# Recognition of a DUF6378 domain by a helical minibinder

The starting design was a 76-residue, three-helix minibinder set against a DUF6378 domain-containing protein from Hyphomicrobiales.

Target sequence: MKAGKIIGSAATLVGGDRQEAYGLDPMPGFARIALLWNGLLAVAGKAPKRPIDEHDVAQMMVSLKQARAYTGPLRLDHYIDEAGWAALAGEAASRLRGAYIKPDGDAV

Starting binder: SRERLRRILRALIDGFRSIVDEENAKGGLSPEVQKVASEAIRVLEEMLEEGESDPAIEAVEMFYFYFRRIFPGRSF

Co-folded model of the target and the binder:
């Protein structure tokens, strides 16, 4: 499968036009999952200095798909899923950056 | 599926409550940690009532996997 087809499949999964049509925004769900991680880590005595946010949640899913790509039979789904989660991570980062103005204007 | 998601969410609610009760029996959680743990339980209850998008469902399933591994021997 060529890289362009992988990116096209990822776009379908993250629901570009479909997500707008359905009105289901995943970012509030990611923010809720971030609260679960913060709760878990706090109880375990391992809370990070900067609390986990929705961008971190999406990046954790990228890491999961990378790990799965190394640990089983070859499945192109893992690469499609990794690309989709990276896009969701970028969306989350964009929304969080839009909540405050960075002094230098650079992408992170 | 929705049925699997609901089962996972109920297990997580029970697990978080059990962990909080156990830690309080040992000498207690700080007020800050108690607040964050209570917020996690409230969020799980909200997810159970409202449902989630497909990507968020997958992310809950990942969280569930790690929760079980951090606190092994719990019934869930």
């Amino acid at each position: 499968m060529k890289a362009g087809k992988i990116i096209g499949s990822a776009a379908t999964l993250v629901g570009g036009d479909r997500q707008e049509a359905y009105g289901l925004d995943p970012m509030p769900g990611f923010a809720r999952i971030a609260l679960l991680w913060n709760g878990l880590l706090a109880v375990a005595g391992k809370a990070p200095k900067r609390p986990i946010d929705e961008h971190d949640v999406a990046q954790m899913m990228v890491s999961l798909k990378q790990a799965r790509a190394y640990t089983g039979p070859l499945r192109l789904d893992h690469y499609i899923d990794e690309a989709g989660w990276a896009a969701l991570a970028g969306e989350a980062a964009s929304r969080l950056r839009g909540a405050y103005i960075k002094p230098d204007g650079d992408a992170v | 599926s929705r049925e699997r998601l609901r089962r996972i969410l109920r297990a997580l609610i029970d697990g978080f409550r059990s962990i909080v009760d156990e830690e309080n029996a040992k000498g207690g959680l700080s007020p800050e940690v108690q607040k964050v743990a209570s917020e996690a339980i409230r969020v799980l209850e909200e997810m159970l009532e409202e449902g989630e998008s497909d990507p968020a469902i997958e992310a809950v399933e990942m969280f569930y996997f790690y929760f079980r591994r951090i606190f092994p021997g719990r019934s869930f």

The binder's second and third helices supplied most contacts, covering a largely nonpolar, helical surface that included target Ile33, Leu36, Trp37, Leu40 and Met61. Binder Phe16 reached in from the first helix, while binder Glu52 and Glu58 formed salt bridges with target Arg32 and Lys65, respectively. All complexes described here were modelled, and all binding outcomes were computed rather than measured.

## 1. Ala40Val + Tyr66Gly

Ala40Val + Tyr66Gly was predicted to benefit binding and became the current lead. In the binder's second helix, valine kept alanine's contact with target Leu36 and also reached Gly39, where the absence of a side chain leaves room for a neighbor. In the third helix, glycine gave up tyrosine's packing against target Trp37. A closer fit at position 40 may have outweighed that loss, but neither substitution was tested alone.

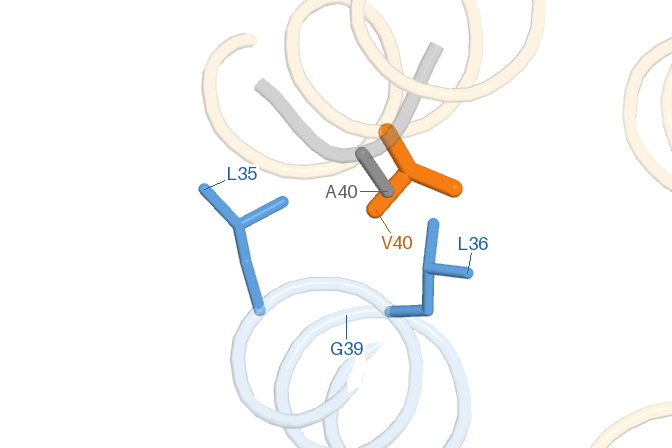
Ala40Val beside target Leu35, Leu36 and Gly39, with the old side chain gray, the new one orange and target residues blue. Here and below, any dashes link polar atoms that lie close in one sampled model; the text goes by what most predictions agree on, which may be fewer bonds.

## 2. Glu58Phe + Phe63Val

The predicted binding verdict for Glu58Phe + Phe63Val was a decline. Phenylalanine at 58 lay against target Met61 and Trp85 but forfeited the Lys65 salt bridge. Valine at 63 reached only target Leu36, where the ring had also covered Trp37 and Leu40. Either third-helix loss could have been responsible.

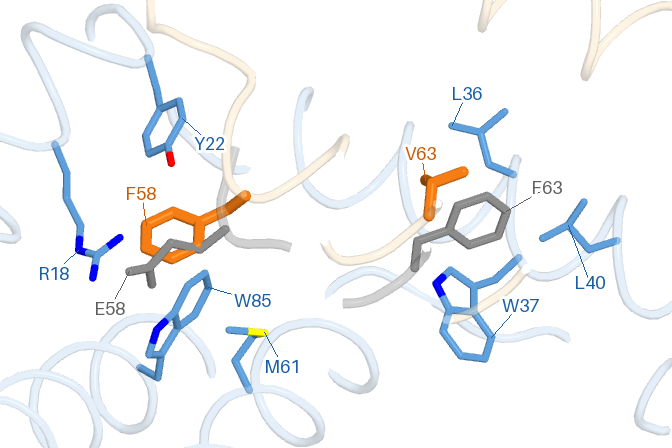
Glu58Phe and Phe63Val amid target residues including Leu36, Trp37, Leu40, Met61 and Trp85.

## 3. Phe16Tyr + Ile19Ala

Relative to the current lead, Phe16Tyr + Ile19Ala was expected to be strongly detrimental. Tyrosine retained contact with target Leu40, added Val43 and hydrogen-bonded to the backbone of Gly39 and Leu40. Those bonds may not have repaid the cost of removing water from a hydroxyl. Position 19 only grazed target Val43 either way, although alanine could have loosened the binder's own packing.

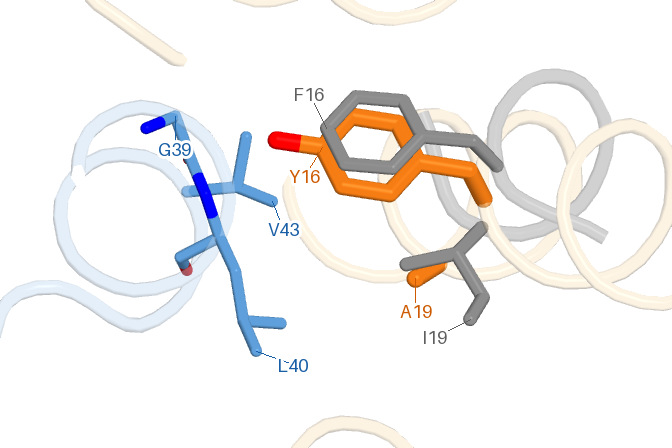
Phe16Tyr and Ile19Ala near target Gly39, Leu40 and Val43.

## 4. Glu23Leu + Glu58Asp

The Glu23Leu + Glu58Asp variant was modelled as inconsequential, and the current lead stood. Leucine brushed target Val43 from a previously uninvolved position. Aspartate lost glutamate's packing on target Met61 but kept the Lys65 salt bridge and added one to Arg68, as did binder Glu61. A shorter acid apparently sufficed, despite the like charge of nearby target Asp81.

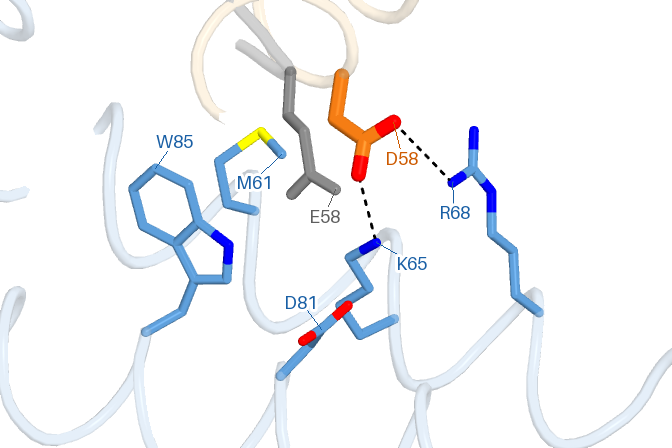
Glu58Asp with target Met61, Lys65, Arg68, Asp81 and Trp85.

## 5. Phe16Tyr + Pro55Glu

For Phe16Tyr + Pro55Glu, predicted binding worsened sharply. Tyrosine again hydrogen-bonded to the target's Gly39 backbone, this time leaving Leu40 for Gly39 and Val43. Near the start of the third helix, glutamate kept proline's contact with target Trp85 but lost Phe30. Both substitutions brought polar groups to nonpolar surfaces, a plausible source of the penalty.

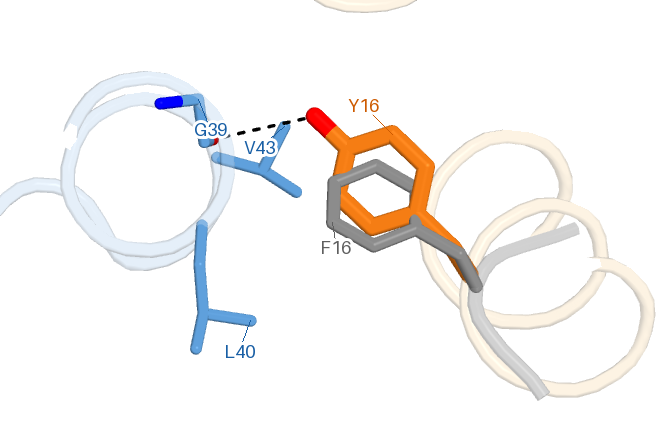
Phe16Tyr beside target Gly39, Leu40 and Val43.

## 6. Ala56Leu + Ala59Ser

Ala56Leu + Ala59Ser was likely neutral for binding, by computation, and was not retained. Leucine settled against target Tyr22, Gly29 and Phe30, improving on alanine's glancing contacts. Serine kept target Ile33 but lost Met61, and binder Met62 lost Met61 and Leu64. Gains and losses along the third helix may have cancelled.

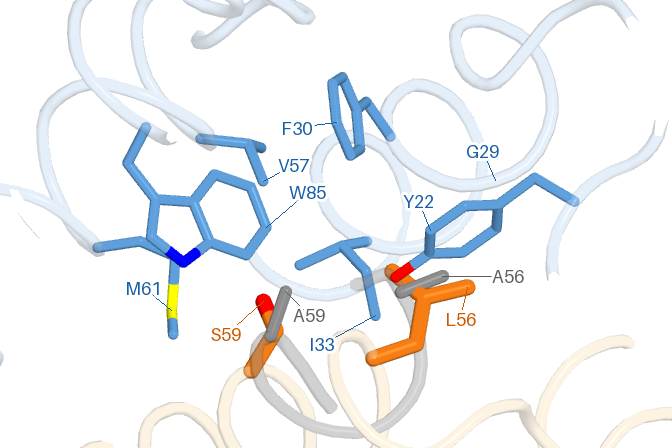
Ala56Leu and Ala59Ser among target residues including Tyr22, Gly29, Phe30, Ile33 and Met61.

## 7. Ile19Met + Phe63Leu

Modelling judged Ile19Met + Phe63Leu detrimental. Methionine reached target Leu40 and Val43, extending well beyond isoleucine's marginal contact. Leucine at 63 held target Leu36 and Trp37 but lost Leu40. As with valine, a smaller hydrophobic side chain seemed unable to replace the ring.

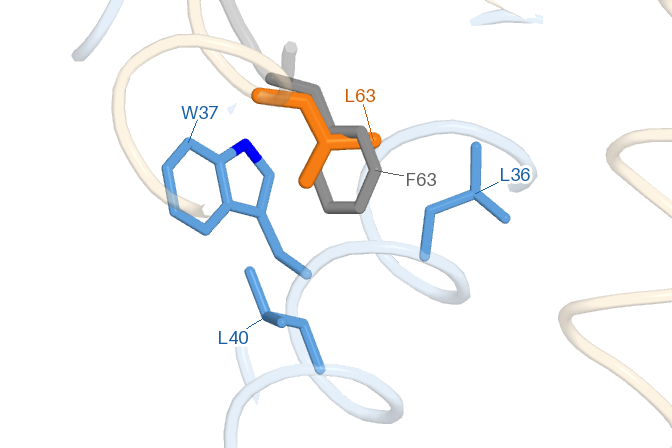
Phe63Leu against target Leu36, Trp37 and Leu40.

## 8. Glu39Asp + Glu58Arg

The computed verdict on Glu39Asp + Glu58Arg was weaker binding. The shorter acid at 39 nearly withdrew from target Leu35. Arginine lay along target Met61 and Trp85 but could not pair with the positive Lys65. Removing the repulsion from target Asp81 apparently did not compensate for these losses.

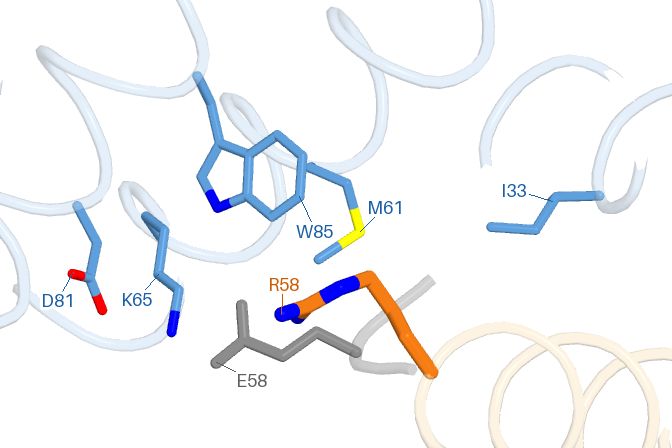
Glu58Arg with target Ile33, Met61, Lys65, Asp81 and Trp85.

## 9. Asp54Phe + Glu58Tyr

Compared with the current lead, Asp54Phe + Glu58Tyr was expected to impair binding. Position 54 only skimmed target Tyr22 before and after. Tyrosine at 58 contacted target Tyr22, Met61 and Trp85, but the Lys65 salt bridge disappeared, as did binder Phe63's contact with Trp37. Aromatic packing again seemed a poor exchange for the acid.

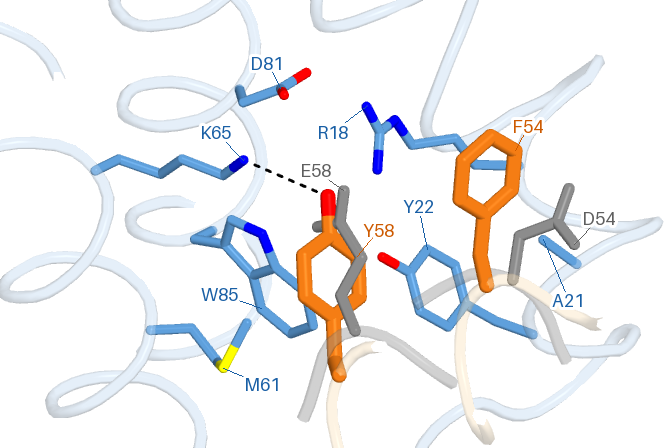
Asp54Phe and Glu58Tyr near target residues including Tyr22, Met61, Lys65 and Trp85.

## 10. Val43Thr + Glu50Gln

The Val43Thr + Glu50Gln variant was predicted to be beneficial and became the current lead, carrying Val40 and Gly66 forward. Threonine, similar in shape to valine, preserved the second helix's contacts with target Arg32, Leu35 and Leu36. Glutamine surrendered a salt bridge to Arg32. Elsewhere, binder Pro55 regained target Leu88 and binder Glu39 lost Leu35. These contacts did not clearly explain the improvement.

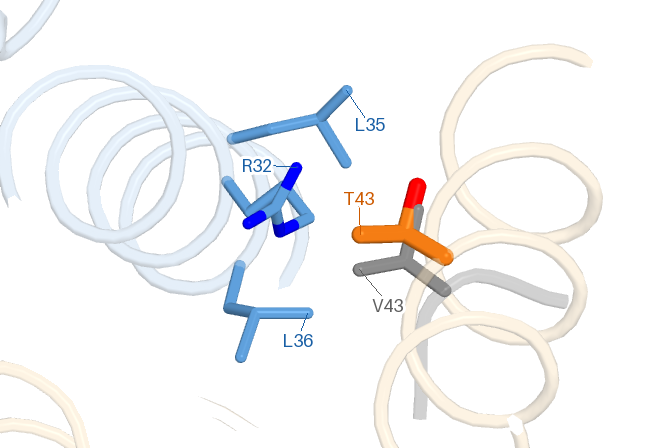
Binder Val43Thr beside target Arg32, Leu35 and Leu36.

## 11. Phe16Leu + Met47Lys

With Phe16Leu + Met47Lys, the binding prediction deteriorated severely. Phe16 had rested on target Leu40, and Met47 on Arg32 and Leu36. The candidate could not be placed reliably, so its new contacts were unknown. Losing the ring or bringing a positive charge toward Arg32 could each have contributed.

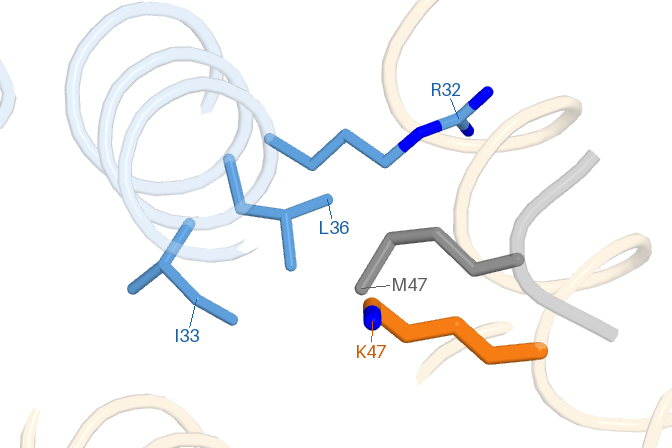
Met47Lys, in an uncertain placement, near target Arg32, Ile33 and Leu36.

## 12. Glu52Leu + Ala59Glu

Against the current lead, Glu52Leu + Ala59Glu was computed to be highly detrimental. Leucine in the binder's loop abandoned the salt bridge to target Arg32. Glutamate at 59 supplied a replacement, but lost target Met61 and placed a charged side chain beside Ile33. Binder Met47, Ser53 and Pro55 also shed contacts, suggesting that the location of the acid mattered.

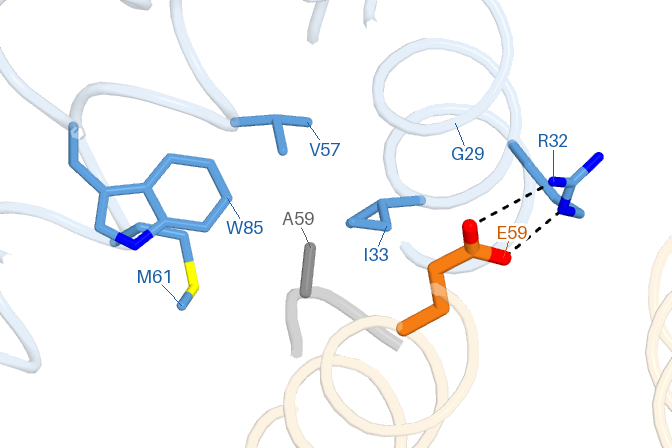
Ala59Glu among target residues including Arg32, Ile33 and Met61.

## 13. Phe16Val + Phe67Lys

Modelling of Phe16Val + Phe67Lys returned a strongly unfavorable verdict. Both rings had pressed against target Leu40; valine scarcely reached it, and lysine made no lasting target contact. The binder shifted, losing contacts as far away as target Pro26. This aromatic cluster probably helped to hold its orientation.

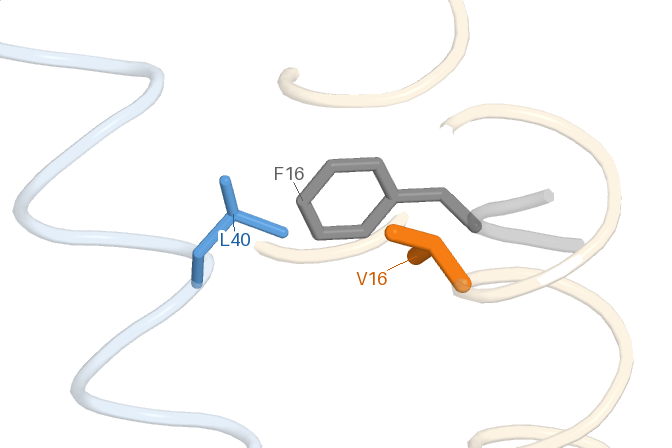
Phe16Val beside target Leu40.

## 14. Pro55Ile + Phe63Thr

Predicted binding for Pro55Ile + Phe63Thr fell steeply. Isoleucine traded target Pro26 for Val14 while keeping Phe30, Trp85 and Leu88. Threonine hydrogen-bonded to target Trp37 but lost Leu40, as did binder Ile70 and Phe71. Uncovering Leu40 was a plausible cause, although proline's rigidity may also have been missed.

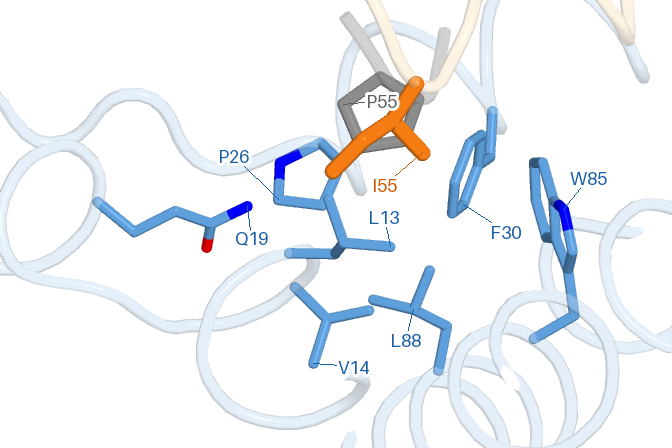
Pro55Ile among target residues including Val14, Pro26, Phe30, Trp85 and Leu88.

## 15. Val40Ile + Glu58Arg

Val40Ile + Glu58Arg was expected to bind far less well than the current lead. Isoleucine kept target Gly39 but lost Leu36, perhaps being too large for the space valine filled. Arginine broke the salt bridge to target Lys65 and made only faint contact with Met61 and Trp85.

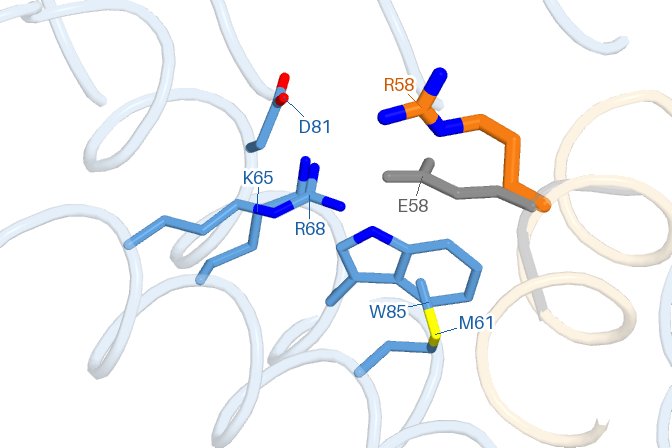
Glu58Arg near target Met61, Lys65, Arg68, Asp81 and Trp85.

## 16. Arg2His + Glu58Ile

The Arg2His + Glu58Ile variant was predicted to be markedly detrimental. Position 2 had no stable target contact in either form. Isoleucine retained target Trp85 but lost Met61 and the Lys65 salt bridge; the binder moved, and its Glu52 parted from target Arg32. Position 58 was therefore the likelier cause.

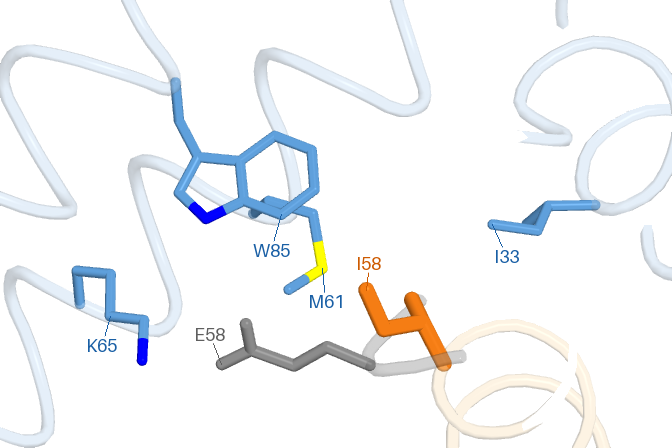
Glu58Ile with target Ile33, Met61, Lys65 and Trp85.

## What the target favored

The best design was candidate 10, carrying Ala40Val + Val43Thr + Glu50Gln + Tyr66Gly. It was predicted to bind better than the starting design, with a confidently modelled interface.

Final binder: SRERLRRILRALIDGFRSIVDEENAKGGLSPEVQKVASEVIRTLEEMLEQGESDPAIEAVEMFYFGFRRIFPGRSF

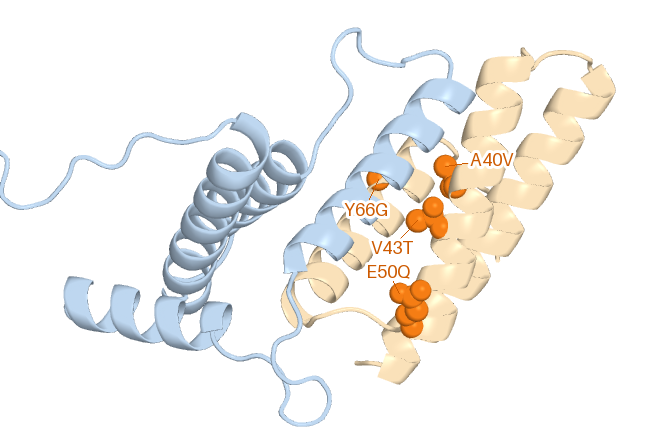
The final complex, with the target pale blue, the binder pale orange and side chains that differ from the start as orange spheres.

Because substitutions came in pairs, preferences at single positions were inferences. The predictions favored phenylalanines at binder positions 16, 63 and 67 around target Leu40, and Pro55 against target Phe30 and Trp85. Along target Leu36, they favored Val40, Thr43 and Met47. Binder position 58 suited an acid facing target Lys65, whether glutamate or aspartate. Binder Glu52 appeared worth keeping opposite target Arg32, while position 59 suited a small, uncharged residue.

The predictions disfavored shrinking the phenylalanines, adding a hydroxyl at 16, introducing charge into the nonpolar contacts, and replacing the acid at 58 with a hydrophobic or basic side chain. New hydrogen bonds or extra packing did not rescue candidates that made these changes.